Mutating a nanobody against a Bacillota glyoxalase superfamily protein

The target is a Bacillota protein of the glyoxalase/bleomycin resistance protein/dioxygenase superfamily, or possibly one domain of it.

Target sequence: MLFQRIDTVFVLVPHLETAKGWYTKVLELPVLFEDVTNNRIVLKLGETPLTLWKTDTTYESNRPPHFNFFSEDIETAHSHLRNKGVTVEAIETYDSMSSFVFYDPFGNKLEVCSF

Starting nanobody, the binder: EVQLVESGGGLVQPGGSLRLSCAASGFTFDEFAMYWVRQAPGKGLEWVATIQANGDDTYYVDSVKGRFTISRDNAKKSLYLQMNSLRAEDTAVYYCARIAPSGEDEDSNQVNGWYRGQGTLVTVSS

Computed backbone of the complex, before any changes:
Amino acid sequence: MLFQRIDTVFVLVPHLETAKGWYTKVLELPVLFEDVTNNRIVLKLGETPLTLWKTDTTYESNRPPHFNFFSEDIETAHSHLRNKGVTVEAIETYDSMSSFVFYDPFGNKLEVCSF
Amino acid sequence: EVQLVESGGGLVQPGGSLRLSCAASGFTFDEFAMYWVRQAPGKGLEWVATIQANGDDTYYVDSVKGRFTISRDNAKKSLYLQMNSLRAEDTAVYYCARIAPSGEDEDSNQVNGWYRGQGTLVTVSS
């Protein structure tokens, strides 16, 4: 098989140090390494890391998420983010899957699912 | 209807201070993170600062860190930006903004997933 795995997922952010602070503190994703040359910070997330990539951002929050997080306990994940003051949408259940949307400090739309 | 009304802009000399205000209505203010964004003449929008719903966590673009302070008064449904040590490059129209989450597209006053007001002009000039 020529393509073997998804190596990383990207989140575009306007400022790496601010984004690092939030993602490590609020989402509790440790830093794996920083790639200063390419304006990226790689965060540990299970088998597939999440990479913060500095770009000149657009202020567009209606774009669908390009990936979602999985949580075994979506109610606790929701409460954790809400208690941290994160903008969260209500948990929705469709068939056997539950999910909710939340937003990072730059307006990036993110999603958590559980099934 | 979500409405955001900015005020407090004006002409100020470099090194001066201004305090911007944003009056919010039409939504449960204390449930949303609030933002200041700005647009310099002939430029695109630039994120300036974010304050989370409970007022405890604040985030700033590096160019304003240490000079600008974002704050909110949830009882008064008001957002503020204290701007100190102003520089010529801070000249811009400043907008108060809130995310328009999915399912809040029932009216046409949001743009690209954001609600924002009309803006208030800050001019820093000697």

The target site includes helical residues around Trp22, a loop around Gly85 to Glu89, another around Tyr59, and the stretch from Tyr103 to Lys109. Both chains are numbered sequentially, with no antibody scheme. All structures and binding effects here are computed, not observed.

Trial 1. Binder Ile99, in CDR3, rests against target Tyr103 and Gly107. Does I99V compromise binding relative to the starting design?

Prediction: No, it's an improvement, and the variant becomes the current lead. Valine keeps the Tyr103 contact, while the binder gains a backbone hydrogen bond to target Gly85 and loses those to target Ser61. The smaller side chain may let the binder settle differently.

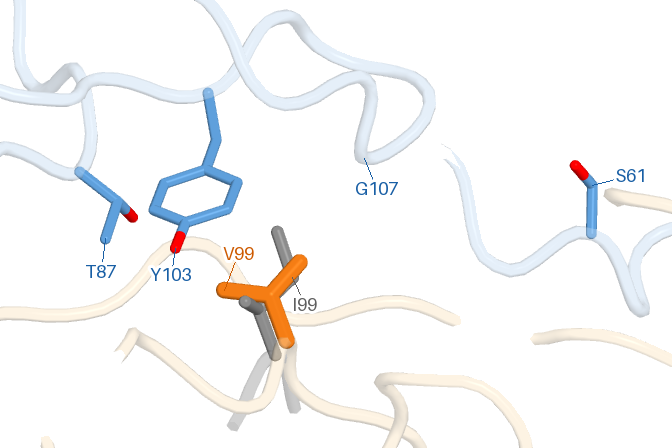
I99V near target Tyr103 and Gly107, with the old side chain gray, the new one orange and target residues blue. These views use one predicted model apiece and draw its polar contacts as dashes; the description keeps to bonds found in a majority of the models.

Trial 2. Binder Gln52, in CDR2, lies against target Gly85. How does Q52L change affinity?

Prediction: Probably leaves it unchanged, so the current lead stays. Leucine also meets Gly85, suggesting that this contact needs no amide.

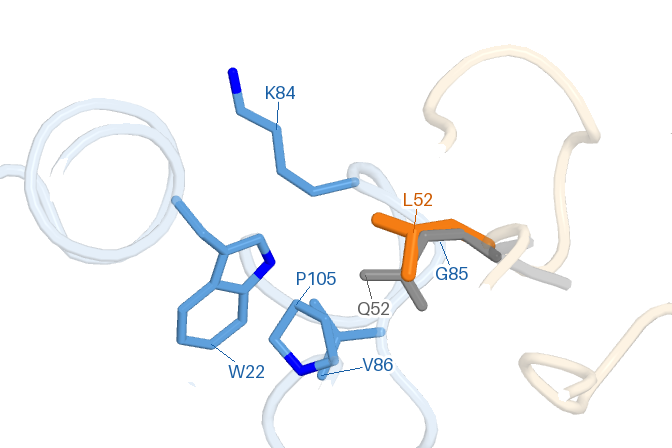
Q52L beside target Gly85 and Val86.

Trial 3. Binder Gln52 contacts target Gly85, while binder Asp105, in CDR3, has no lasting partner. Does Q52Y/D105S strengthen the binder's hold?

Prediction: No, binding stays roughly where it was, and neither mutation is kept. Tyrosine hydrogen-bonds to target Trp22 and touches target Gly85, Val86 and Pro105; serine stays free. Losing the backbone bond to Gly85 may offset these additions.

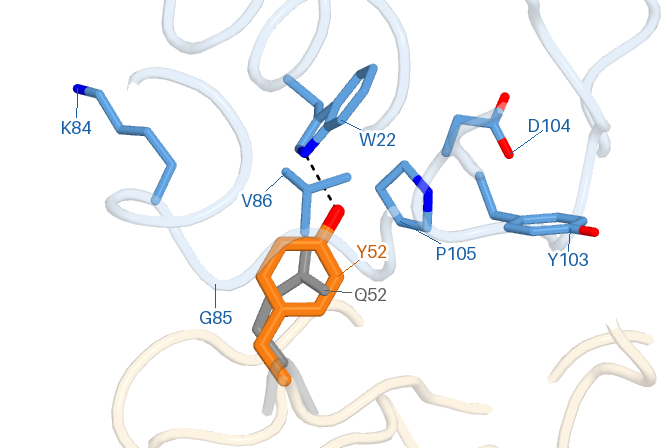
Q52Y among target Trp22, Gly85 and Pro105.

Trial 4. Binder Glu31, in CDR1, grazes target Thr87, and binder Trp114, in CDR3, lies against target Tyr59, Phe106 and Gly107. What verdict describes the binding consequence of E31T/W114Y?

Prediction: Decline. The current lead stands. Threonine still grazes Thr87, but tyrosine retains only target Tyr59. The smaller ring is the likelier cause, although neither mutation is tested alone.

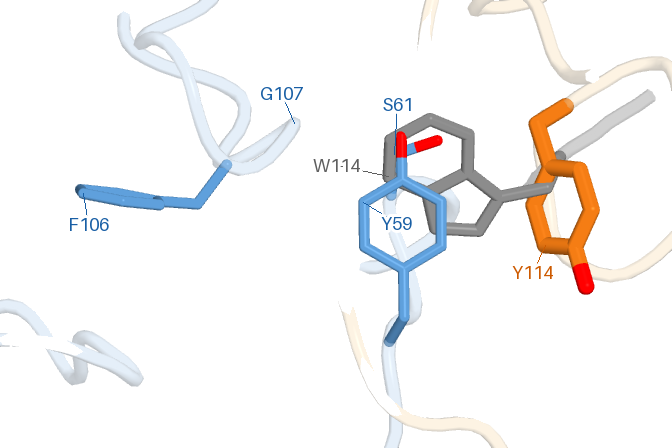
W114Y near target Tyr59, Phe106 and Gly107.

Trial 5. Binder Ser108, in CDR3, makes no consistent target contact. Would S108E hurt the binder's grip?

Prediction: No, binding should hold steady, and serine stays. Glutamate finds no partner either, which probably explains the indifference.

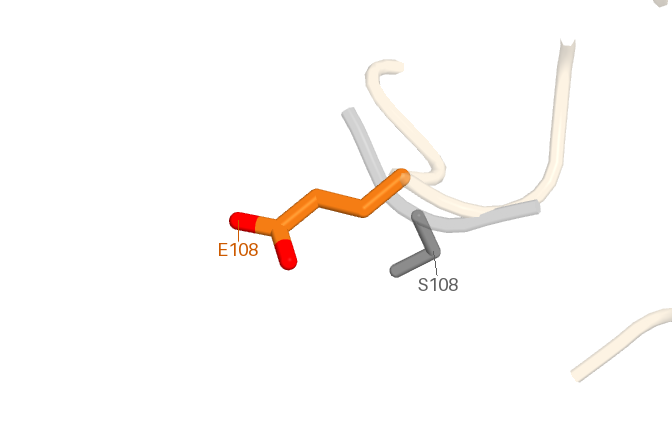
S108E, with no target residue near enough to draw.

Trial 6. Binder Pro101, in CDR3, sits against target Glu89. Does P101G compromise binding relative to the current lead?

Prediction: No, it's a large improvement and is carried forward. Glycine only brushes target Glu89 and Tyr103, but neighboring binder Ser102 gains a hydrogen bond to Glu89. Removing proline's rigid ring plausibly lets the loop fit better.

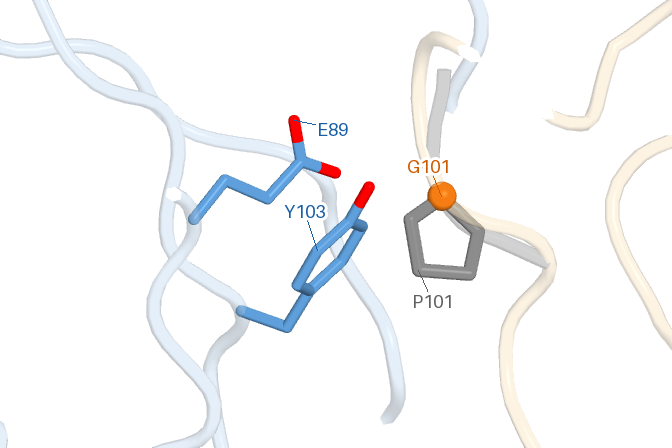
P101G beside target Glu89 and Tyr103.

Trial 7. Binder Asn112, in CDR3, lightly touches target Glu60. How does N112H change affinity?

Prediction: Probably lowers it, so asparagine stays. Histidine grazes target Ser61 instead. Such faint contacts do not explain the loss.

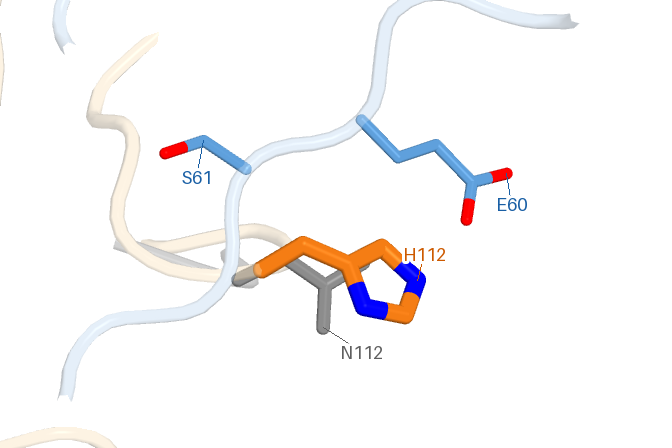
N112H near target Glu60 and Ser61.

Trial 8. Binder Val99 now contacts target Tyr103 and Gly107. Does the reversion V99I strengthen the binder's hold?

Prediction: No, binding gets weaker, and valine remains. Isoleucine meets the same residues, but binder Phe32 loses contact with target Thr87. The extra bulk may displace CDR1.

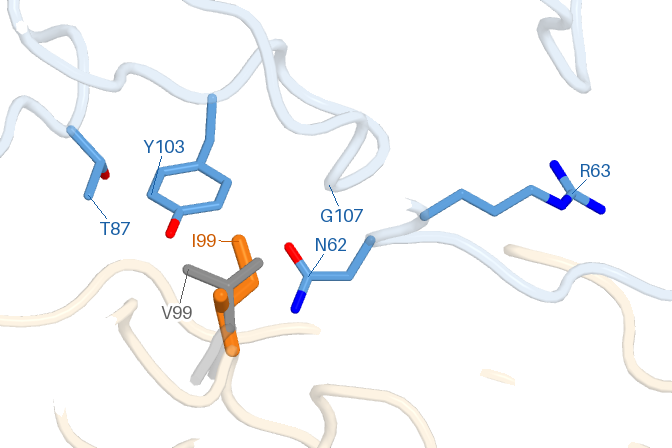
V99I near target Thr87, Tyr103 and Gly107.

Trial 9. Starting again from binder Val99 against target Tyr103 and Gly107, what word describes the binding consequence of V99M?

Prediction: Decline, and a large one. Valine stays. Methionine additionally reaches target Ser61, but binder Phe32 leaves target Thr87, and binder Tyr35 loses its hydrogen bond to the backbone of target Asp104. A long side chain seems to crowd this spot.

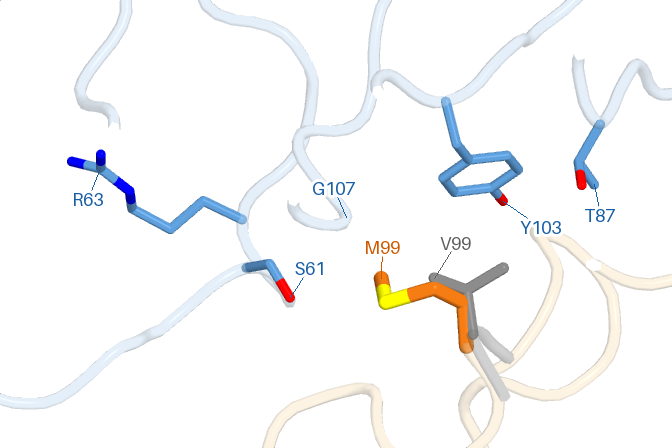
V99M among target Ser61, Tyr103 and Gly107.

Trial 10. Binder Gly101 brushes target Glu89 and Tyr103, and binder Asp105 just reaches target Lys109. Would G101E/D105N hurt the binder's grip?

Prediction: No, binding should hold steady, leaving the current lead in place. Glutamate lies against the like-charged Glu89, and asparagine skims target Asn62 and Lys109. New contacts, including a salt bridge from binder Glu31 to target Arg82, may balance the repulsion.

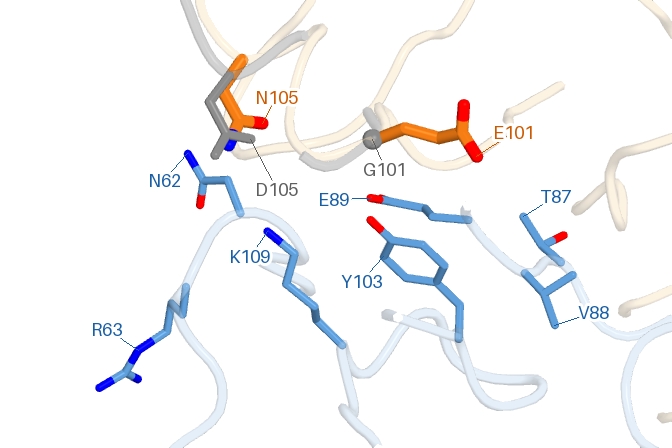
G101E/D105N near target Asn62, Glu89 and Lys109.

Trial 11. Binder Thr50, in CDR2, touches target Pro105 and hydrogen-bonds to its backbone. Does T50Y compromise binding?

Prediction: No, it's an improvement and joins the current lead. Tyrosine rests on Pro105, binder Trp47 takes over the hydrogen bond, and binder Gln52 bonds to the backbone of target Lys84. Aromatic rings pack well on proline, which may help outweigh contacts lost elsewhere, including a hydrogen bond to target His15.

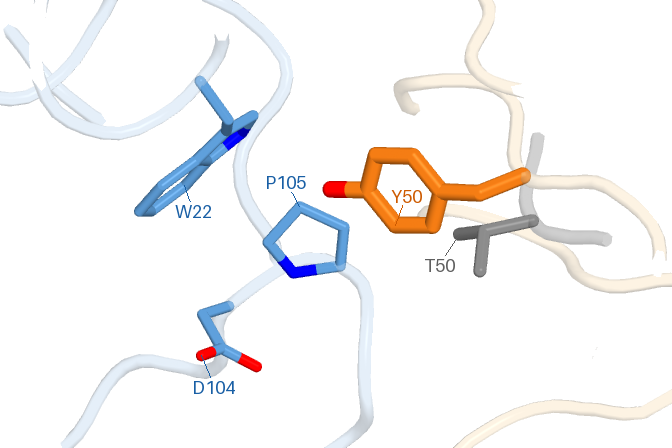
T50Y beside target Trp22 and Pro105.

Trial 12. Binder Tyr35, in CDR1, hydrogen-bonds to the backbone of target Asp104 and contacts target Pro105 and Phe106. How does Y35I change affinity?

Prediction: Probably leaves it unchanged, and tyrosine stays. Isoleucine scarcely reaches Pro105, while binder Tyr59 gains contact with target Gly21. The contacts do not readily explain this tolerance.

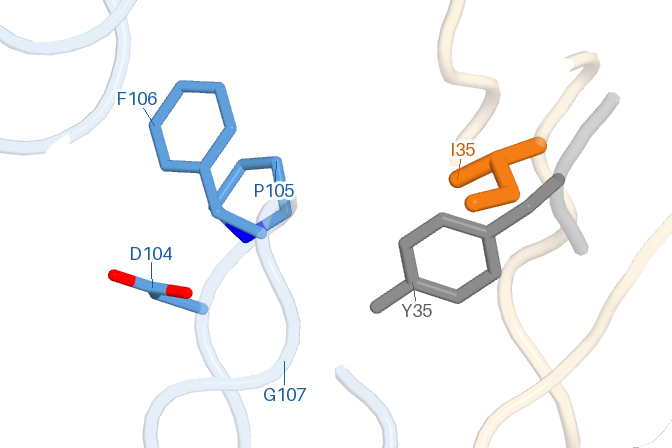
Y35I near target Asp104, Pro105 and Phe106.

Trial 13. Binder Asp57, in CDR2, forms a salt bridge with target Lys25. Does D57W strengthen the binder's hold?

Prediction: No, binding gets weaker, so aspartate remains. Tryptophan lies against target Trp22 and Lys25, while binder Tyr35 and Trp114 lose contact with target Phe106. The added bulk apparently cannot replace the charge pair.

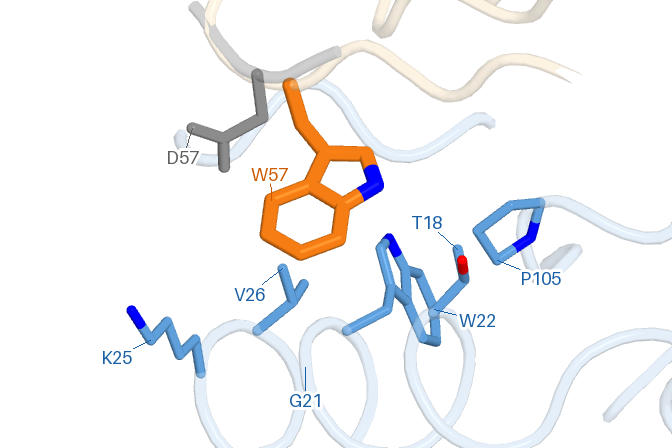
D57W beside target Trp22 and Lys25.

Trial 14. Binder Tyr50 rests on target Pro105, and binder Gln52 touches target Gly85 and bonds to the backbone of target Lys84. What word sums up the binding consequence of Y50N/Q52G?

Prediction: Decline, and a steep one. Both mutations are discarded. The variant cannot be placed reliably on the target, so its contacts are unknown. Shrinking both residues may remove too much of the CDR2 surface, but their effects cannot be separated.

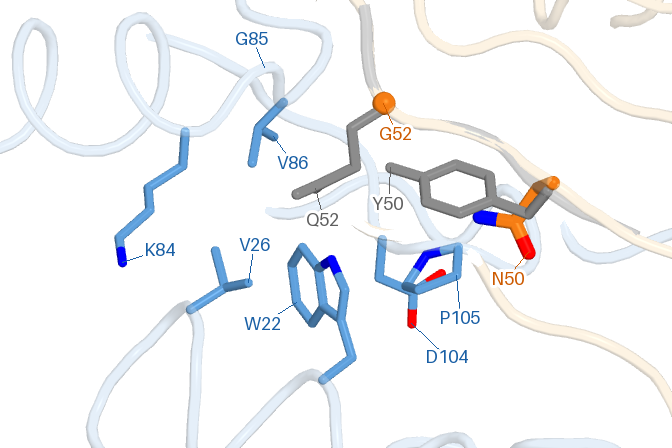
Y50N/Q52G laid onto the earlier design's pose, near target Trp22, Gly85 and Pro105.

Trial 15. Binder Val99 sits against target Tyr103. Would V99D hurt the binder's grip?

Prediction: Yes, it would weaken binding greatly, and valine stays. No dependable bound arrangement emerges. Burying a charge against an aromatic ring is probably costly.

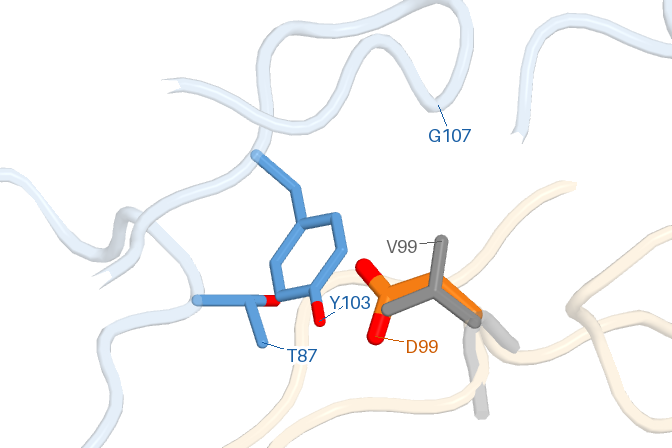
V99D laid onto the earlier design's pose, near target Thr87, Tyr103 and Gly107.

Trial 16. Binder Gln52 engages target Lys84 and Gly85, while binder Gly101 hardly reaches target Glu89 and Tyr103. Does Q52L/G101L compromise binding?

Prediction: No, it's an improvement, and both mutations are kept. Binder Leu52 gives up the Lys84 hydrogen bond but covers target Gly85 and Val86, and binder Leu101 fits against Glu89 and Tyr103. Binder Tyr50 also gains a hydrogen bond to target Trp22. Fuller packing is the likely reason. Q52L alone was neutral in an earlier design, which hints at a role for Leu101 without isolating it.

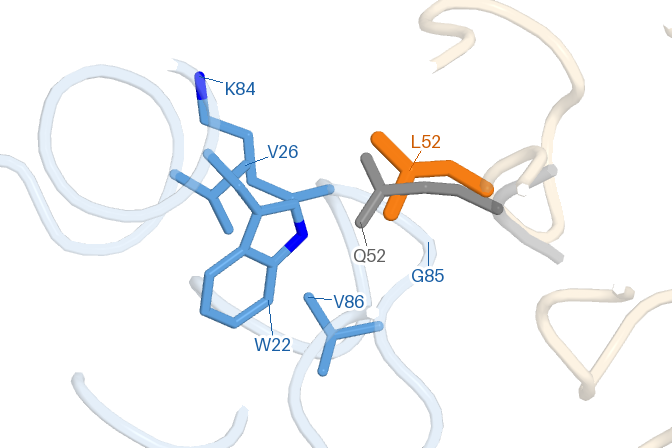
Q52L near target Lys84, Gly85 and Val86.

Trial 17. Binder Leu101 contacts target Glu89 and Tyr103. How does L101I change affinity?

Prediction: Probably leaves it unchanged, so leucine stays. Isoleucine makes the same contacts, suggesting that branching matters little here.

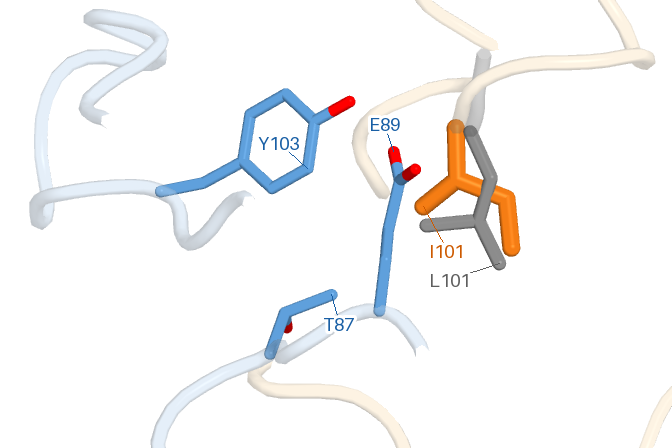
L101I beside target Glu89 and Tyr103.

The best design overall comes from trial 16 and carries T50Y/Q52L/I99V/P101L. It is predicted to bind far better than the start, with a confidently modelled interface.

Final sequence: EVQLVESGGGLVQPGGSLRLSCAASGFTFDEFAMYWVRQAPGKGLEWVAYILANGDDTYYVDSVKGRFTISRDNAKKSLYLQMNSLRAEDTAVYYCARVALSGEDEDSNQVNGWYRGQGTLVTVSS

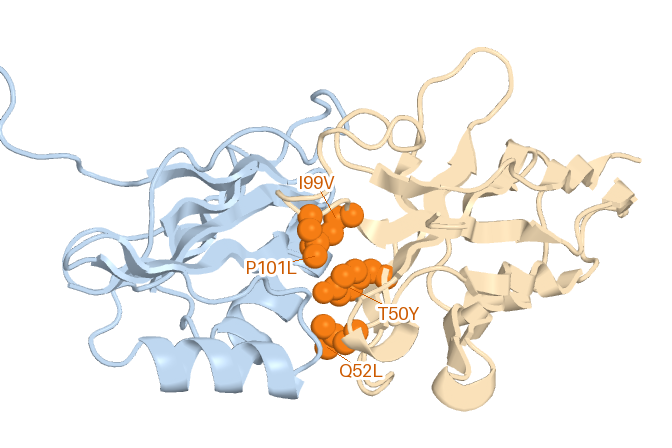
The final complex, with the target pale blue, the binder pale orange and side chains that differ from the start as orange spheres.

The predictions favor a binder that covers target Trp22, Gly85 to Glu89, and Tyr103 to Gly107 without crowding them. In the binder's CDR2, that means tyrosine at 50 against target Pro105 and Trp22, and aspartate at 57 paired with target Lys25. Binder position 52 accepts glutamine, leucine or tyrosine.

In CDR3, they favor small, nonpolar valine at 99 and a residue other than proline at 101, where leucine or isoleucine packs against the target while Ser102 hydrogen-bonds to target Glu89. Binder Trp47 and Trp114 supply broad rings against target Tyr59 and Phe106. The binder changes to avoid, by these predictions, are extra bulk or negative charge at 99, tryptophan at 57, histidine at 112, shrinking 50 and 52 together, and the pair E31T/W114Y.